# Tuning a minibinder against FadA, one substitution at a time

The target is the adhesion protein FadA from Fusobacterium.

Target sequence: MKAKILLCSMLILGSLSYAAETAPTDSVAQEVMSEVKNIEAEYQALMQKEMERKEEFKQEKATLEKEVQELKERQLGREELYAKLKEDAKIRWHRDEYKKLLKRFDEYYNKLEQKIADKEQQIVELTKLLEVLN

Starting minibinder: GGGEEESEEFIEELVLIMEELVSDLERNPSPGDIPMVEDAYEFLRLQMRVPTMRRNARARQLMRRLRRLLRRVRRMAAQ

In silico complex, binder last:
Amino acid sequence: MKAKILLCSMLILGSLSYAAETAPTDSVAQEVMSEVKNIEAEYQALMQKEMERKEEFKQEKATLEKEVQELKERQLGREELYAKLKEDAKIRWHRDEYKKLLKRFDEYYNKLEQKIADKEQQIVELTKLLEVLN
Amino acid sequence: GGGEEESEEFIEELVLIMEELVSDLERNPSPGDIPMVEDAYEFLRLQMRVPTMRRNARARQLMRRLRRLLRRVRRMAAQ
């Protein structure tokens, strides 16, 4: 897209040069040059807007990656503790209270894992968008 | 912003779960609880690497409670 707009502008400008050698008046050349300048300004504005959007996506991706890392750190030590909780739940005198604690622990990590998965999917989508904008 | 509020919510929920576990262990301490107390202490110690957890006063209190409980159950095992 961007290369086609630039190429089209270059072709128009080249045609103007040859037309000026054979064309009659400065006012026609001034109108064509003004239109070329307007097209170039629009192209540069679009390019700037695209660069700003690309930077926004990069920042959003970096923020999500940091958030995912912090959420994953909360899983440190989880497997060892959970294994002990499950074994103790088989032999504890107050099994119902212990089963309730295990259920809350499961629910907590299910929510944490879902949040991580959601953020990782957003990172995948942003990565694809950034690849397209190259 | 939004990431800090989400982090605080997850921290508060985890603290509540850990408080229930620690309270249960403190209610009927036993030398057989040593592996559970050790793992709960180590788990919470690793969680303190997260700044929002480290700033939570209740989480710091749980660390102190677990240290005391671990010493208590180890003394019971030595008798």

Every structure and effect on binding described here is a computer prediction, not a measurement.

## Step 1: F43E

Could F43E give the binder a tighter hold on FadA?

Prediction: No, a looser hold. The substitution trades an aromatic ring in the binder's second helix for a negative charge. Neither version can be placed reliably on the target, so contacts cannot explain the drop. The starting design remains the baseline, the best design so far.

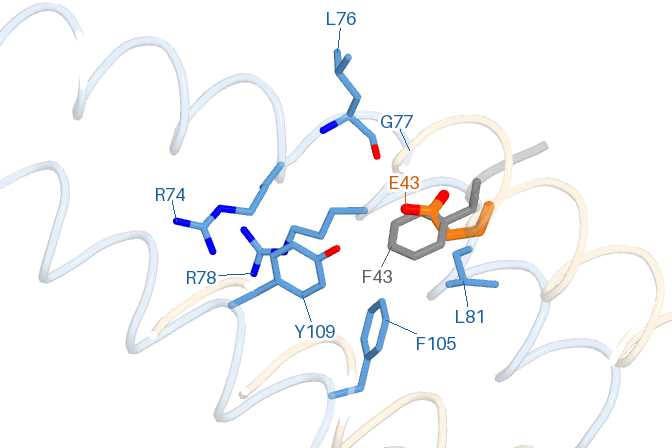
F43E near target R78, L81 and F105, with the old side chain in gray, the new one in orange and target residues in blue. Throughout, dashed lines are the polar contacts of just the one model drawn; the description keeps to bonds found in a majority of the models.

## Step 2: G3I

Does G3I strengthen or weaken the complex?

Prediction: It weakens it. A flexible glycine at the start of the binder's first helix becomes a branched, hydrophobic isoleucine. The binder's placement is still uncertain, leaving the cause unclear, and we keep the glycine.

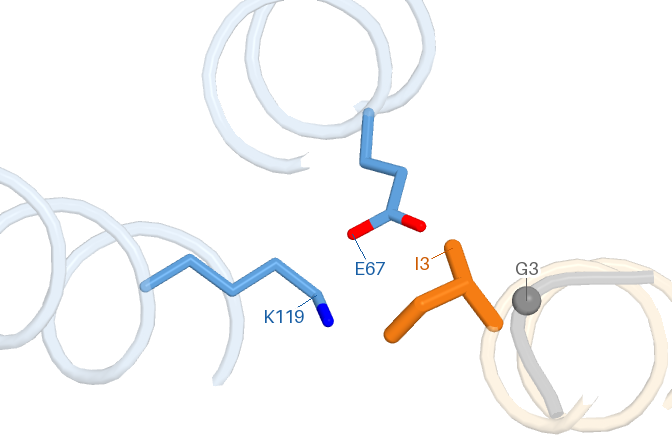
G3I with target residues E67 and K119.

## Step 3: D33S

Does D33S leave binding intact?

Prediction: Yes, and it improves it greatly. The binder now takes up a well-defined position on FadA, yet its new serine, in helix 2, makes no consistent contact with the target.

The benefit may therefore be indirect: replacing a charged aspartate with a small, neutral side chain could change how the helix begins, or shift the local electrostatics. D33S joins the baseline.

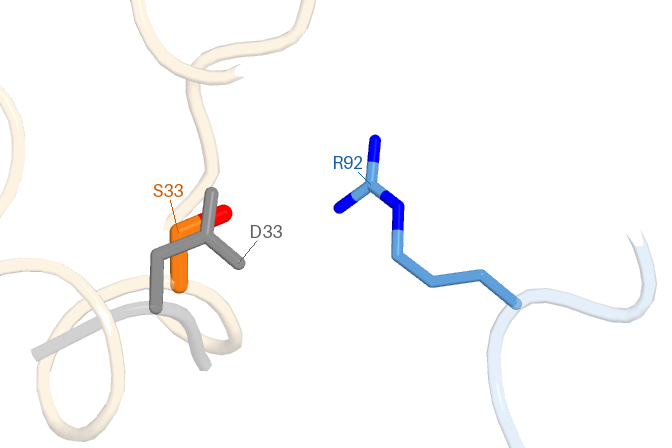
D33S with target residue R92.

## Step 4: D39E

Does D39E cost us anything in binding?

Prediction: No, it gains binding. The aspartate in binder helix 2 only grazes target E80, L81 and K84, whereas glutamate rests firmly against them.

Both side chains are negative, so the likely advantage is reach. An extra methylene group offers more surface to the target's leucine and more freedom to position the charge near its lysine. We carry D39E forward.

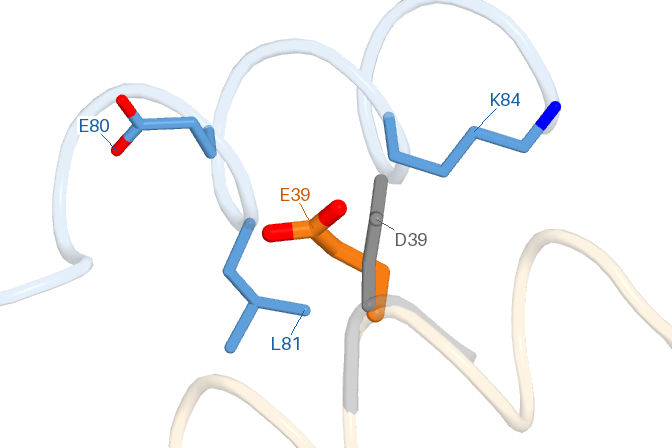
D39E with target residues E80, L81 and K84.

## Step 5: M36S

Could M36S tighten the binder's grip?

Prediction: No, the grip stays similar. The methionine in binder helix 2 lies against target K84, L85 and D88. Serine gives up that packing and forms a hydrogen bond to D88.

Elsewhere, binder D24 and F43 gain packing against target Y98 and F105, respectively, while binder E6 and M18 lose theirs against K115 and F105. These exchanges may roughly cancel. The baseline keeps M36.

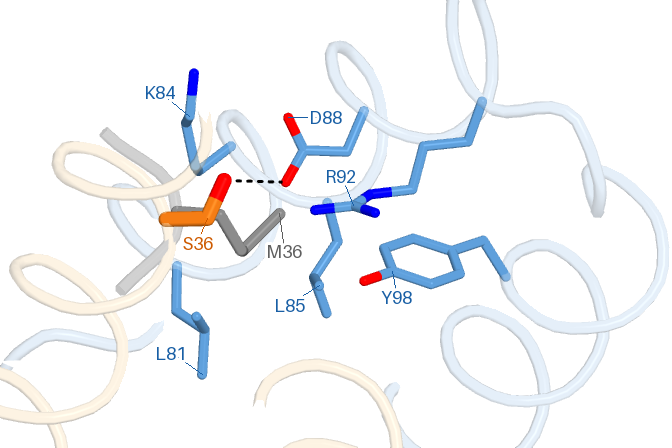
M36S with nearby target residues, including K84, L85 and D88.

## Step 6: F10Q

Is the complex stronger or weaker with F10Q?

Prediction: Much weaker. In binder helix 1, F10 nestles among target Y108, K111, L112 and K115, and its backbone forms a hydrogen bond to Y108. Glutamine makes no lasting contact, and the binder sits differently on FadA.

Tyrosine, leucine and the carbon stems of lysines make a largely nonpolar surface, which probably suits a ring far better than a polar amide. F10 stays.

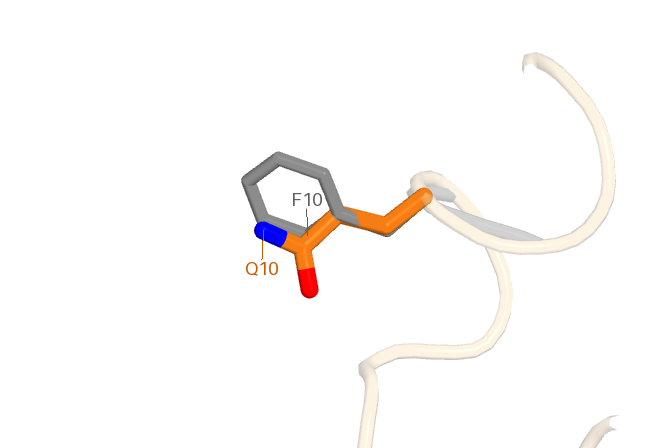
F10Q with the old binder laid onto the new pose and no target residue close enough to draw.

## Step 7: Q47F

Does binding come through Q47F intact?

Prediction: No, it is severely impaired. Q47, in binder helix 2, forms hydrogen bonds to the backbone of target R74 and L76 and leans against R74. With phenylalanine, the binder no longer has a reliable placement.

A phenyl ring cannot reproduce an amide's hydrogen bonds, so their loss is a plausible cause, though added bulk could also matter. We keep Q47.

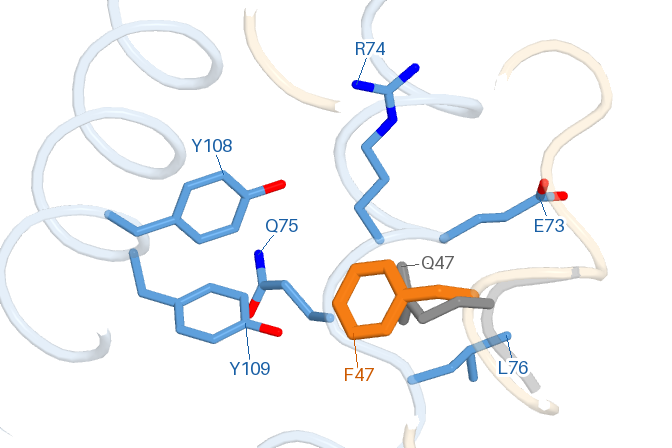
Q47F laid onto the earlier design's pose, near target E73, R74, Q75 and L76.

## Step 8: G3S

Does G3S come at a cost to binding?

Prediction: No cost; binding holds. Binder G3 only brushes target E67, while serine presses against it and adds a hydrogen bond. At the end of a helix, such a bond may be worth little more than the bonds to water it replaces. The baseline is unchanged.

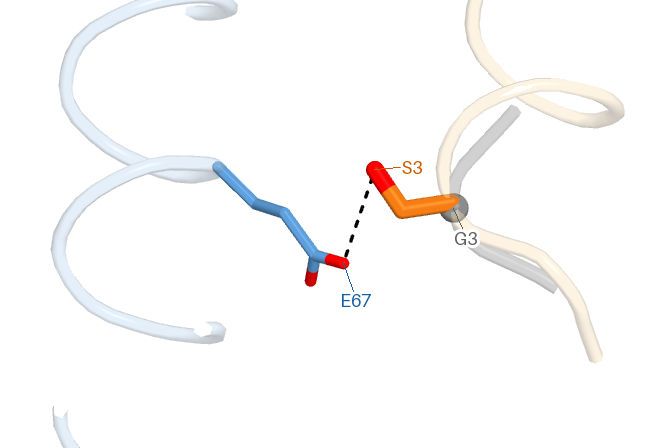
G3S with target residue E67.

## Step 9: F10Y

Could F10Y give the binder a firmer hold?

Prediction: No, the hold stays similar. Tyrosine preserves the packing against target Y108, K111 and K115, though the L112 contact and the backbone hydrogen bond to Y108 disappear.

Set beside F10Q, this suggests that the aromatic ring matters more than either lost contact. The baseline retains phenylalanine.

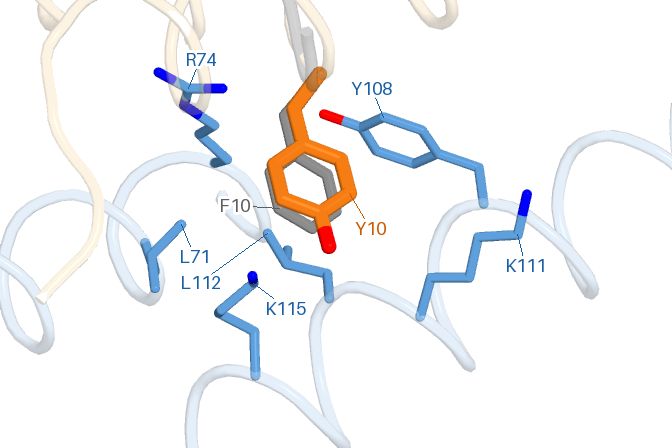
F10Y among target residues including Y108, K111, L112 and K115.

## Step 10: E20K

Does E20K strengthen or weaken the complex?

Prediction: It does neither. E20, in binder helix 1, forms a salt bridge with target R104 but also sits near the negative charge of target E97. Lysine loses both interactions and lies against target L101.

Giving up an attraction along with a repulsion may leave the balance even. We stay with E20.

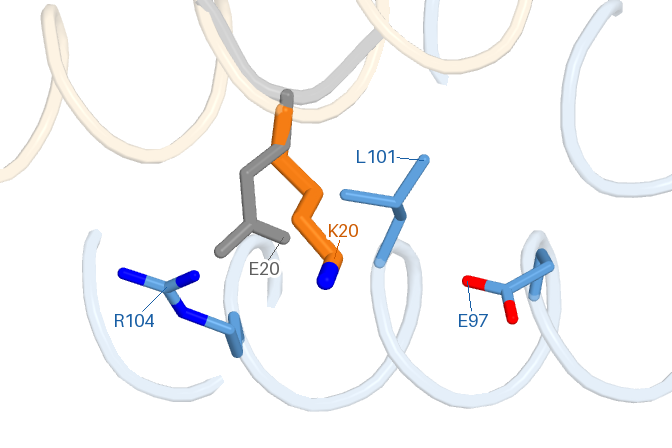
E20K with target residues E97, L101 and R104.

## Step 11: D24F

Does D24F preserve binding?

Prediction: Yes, and it improves it. The aspartate in binder helix 1 forms hydrogen bonds to target H94 and Y98 and rests against H94. Phenylalanine gives up those bonds and spreads across H94, E97 and Y98. This partly aromatic patch seems to prefer a broad ring, and removing a negative charge near E97 may help too.

Other contacts shift. Binder L14 meets target R74, binder N28 meets H94, and binder E39 gains a hydrogen bond to the L81 backbone. Binder S7 loses its hydrogen bond to R74, while binder L21 and L46 lose packing against Y98 and L76. The gain may not be entirely local. D24F enters the baseline.

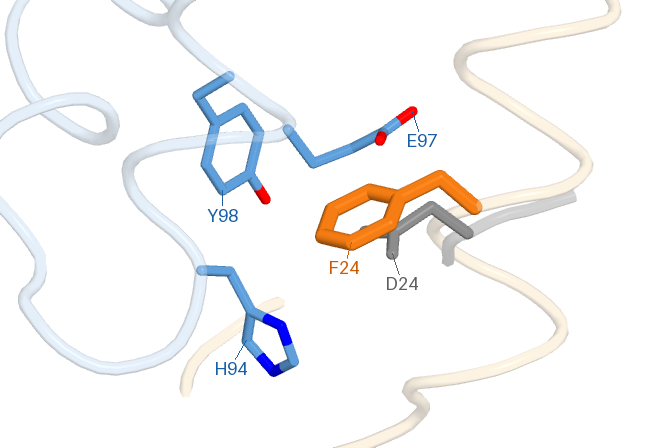
D24F with target residues H94, E97 and Y98.

## Step 12: G3K

Do we give up any binding with G3K?

Prediction: No, binding holds. Lysine settles against target E67, which glycine hardly reaches. The charges are complementary, but as with serine, closer contact at this end of the binder brings no clear benefit. G3 stays.

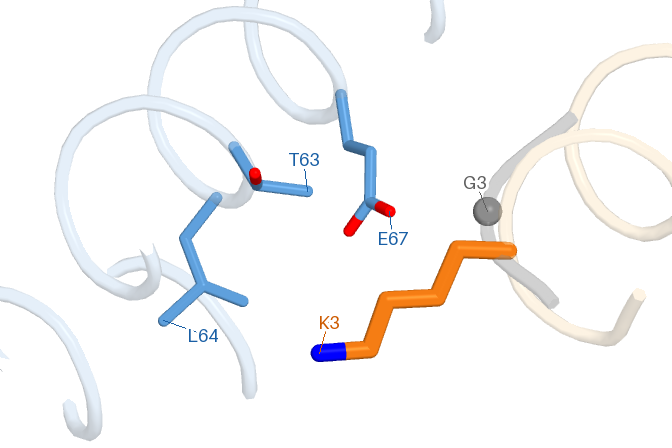
G3K with target residues T63, L64 and E67.

## Step 13: I17Y

Could I17Y make the binder hold on more tightly?

Prediction: No, the hold is about the same. I17, midway along binder helix 1, contacts target R104, F105 and Y108. Tyrosine keeps R104 and F105 but exchanges Y108 for L101, forming a hydrogen bond to its backbone.

Binder F24 also gains contact with L101, while binder L14, M18 and L21 lose packing against target R74, F105 and L101, respectively. The larger ring seems mostly to redistribute contacts, and we keep I17.

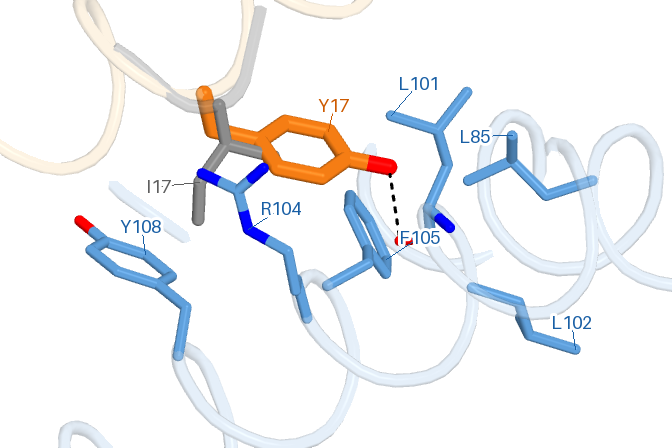
I17Y among target residues including L101, R104, F105 and Y108.

## Step 14: E20A

Does E20A make the complex stronger or weaker?

Prediction: Neither. In the current baseline, binder E20 lies against target L101 and forms a salt bridge with R104. Alanine is too short to do more than skim them, which suggests that the salt bridge contributes little overall. E20 remains.

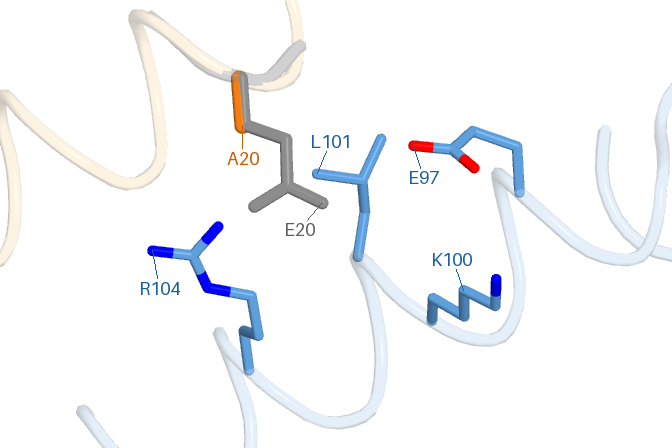
E20A with target residues E97, K100, L101 and R104.

## Step 15: E20F

Does E20F leave binding intact?

Prediction: No, it impairs binding. Phenylalanine keeps the contact with target L101 and loses the R104 salt bridge, but alanine and lysine lose that bridge without penalty.

The cause may instead be a wider adjustment. Binder F10 loses its backbone hydrogen bond to target Y108, and binder L14 and F43 lose packing against R74 and R78. In return, binder S7 bonds to R74, and binder L46 and R49 meet L76. No single change clearly explains the drop, and E20F is set aside.

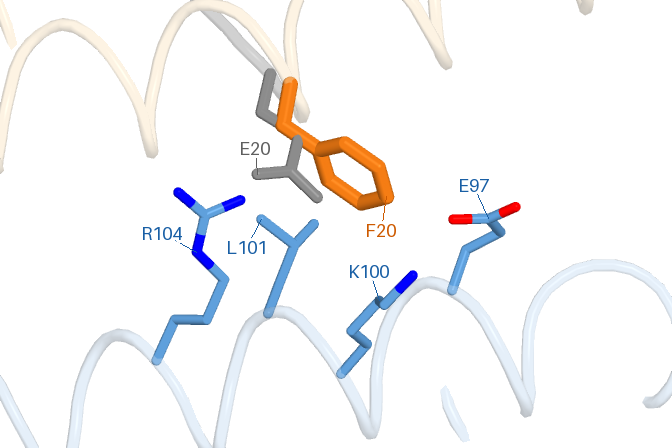
E20F with target residues E97, K100, L101 and R104.

## Step 16: M36L

Does M36L cost us any binding?

Prediction: No cost; binding holds. Leucine covers the same target residues as methionine, K84, L85, D88 and Y98, as befits a hydrophobic side chain of similar size.

Binder P35 gains contact with K84, while binder L14 leaves target R74 and binder E39 loses its bond to the L81 backbone. With no net gain, M36 stays.

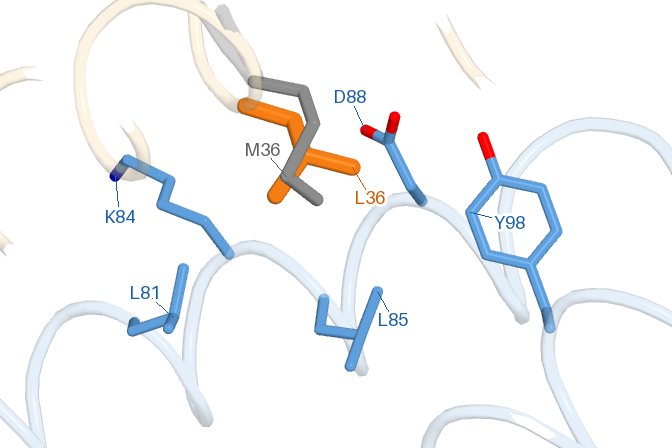
M36L with target residues L81, K84, L85, D88 and Y98.

## Step 17: L25V

Could L25V tighten the hold on FadA?

Prediction: No, it stays similar. At this position in binder helix 1, leucine and valine alike only graze target Y98, so there is probably little at stake locally.

Farther away, binder S7 and T52 gain hydrogen bonds to target E70, and binder L21 meets Y98. The same binder L14 and E39 interactions are lost as in the previous step. We keep L25.

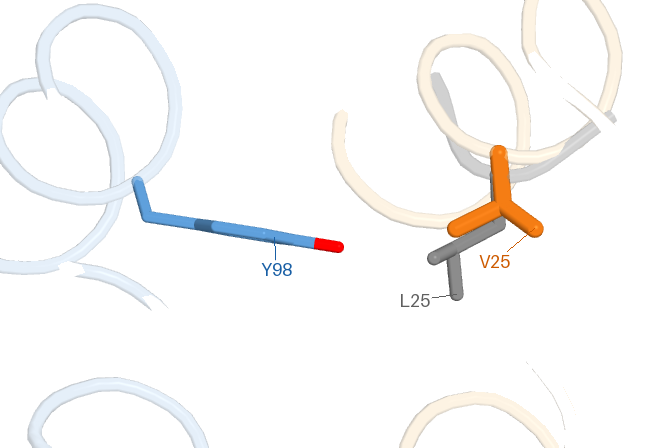
L25V with target residue Y98.

## Step 18: E20Y

Does E20Y strengthen or weaken the complex?

Prediction: It does neither. Tyrosine stays against target L101 and replaces the R104 salt bridge with a hydrogen bond to target E97.

Its hydroxyl may explain why it fares better than phenylalanine, by giving a bulky ring a polar partner in charged surroundings. The baseline keeps E20.

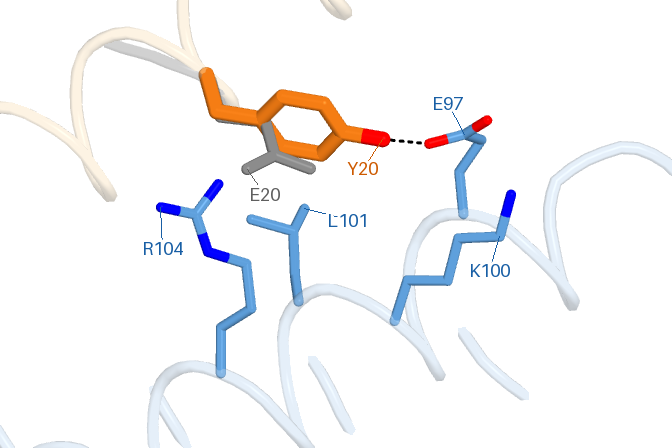
E20Y with target residues E97, K100, L101 and R104.

## The final design: D24F/D33S/D39E

The best design carries D24F/D33S/D39E. It is predicted to bind far better than the start, with a confidently modelled interface.

Final sequence: GGGEEESEEFIEELVLIMEELVSFLERNPSPGSIPMVEEAYEFLRLQMRVPTMRRNARARQLMRRLRRLLRRVRRMAAQ

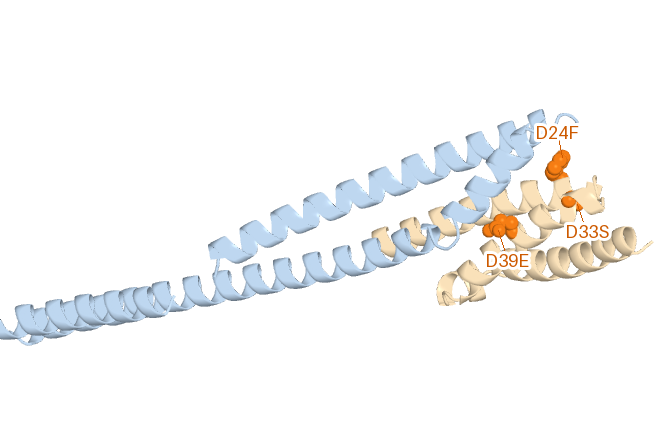
The whole final complex, with FadA in pale blue, the binder in pale orange and the D24F/D33S/D39E side chains as orange spheres.

## What FadA wants from a binder

The predictions favor a hydrophobic stripe along binder helix 1, with an aromatic ring toward each end. At position 10, phenylalanine or tyrosine suits the surface around target Y108, K111 and K115. At position 24, phenylalanine does better than aspartate against target H94, E97 and Y98. Between them, binder L14, I17, M18 and L21 cover a stretch that includes target L101, F105 and Y108. Binder E6 and E13 add salt bridges to target lysines, though their value is untested.

On helix 2, the predictions favor glutamine at 47, for hydrogen bonds to the target backbone around R74 and L76, and glutamate at 39, long enough to reach target E80, L81 and K84. Binder F43 lies against target G77, R78 and L81 in the final model. Serine is strongly preferred to aspartate at 33, apparently for indirect reasons.

The substitutions to avoid, on these predictions, are above all F10Q and Q47F, followed by E20F. F43E and G3I also do worse, though only tested on the poorly placed starting design. Binder positions 17, 25 and 36 tolerate the alternatives tried, as do 3 and 20 in most cases, but new hydrogen bonds at such sites bring no clear predicted gain.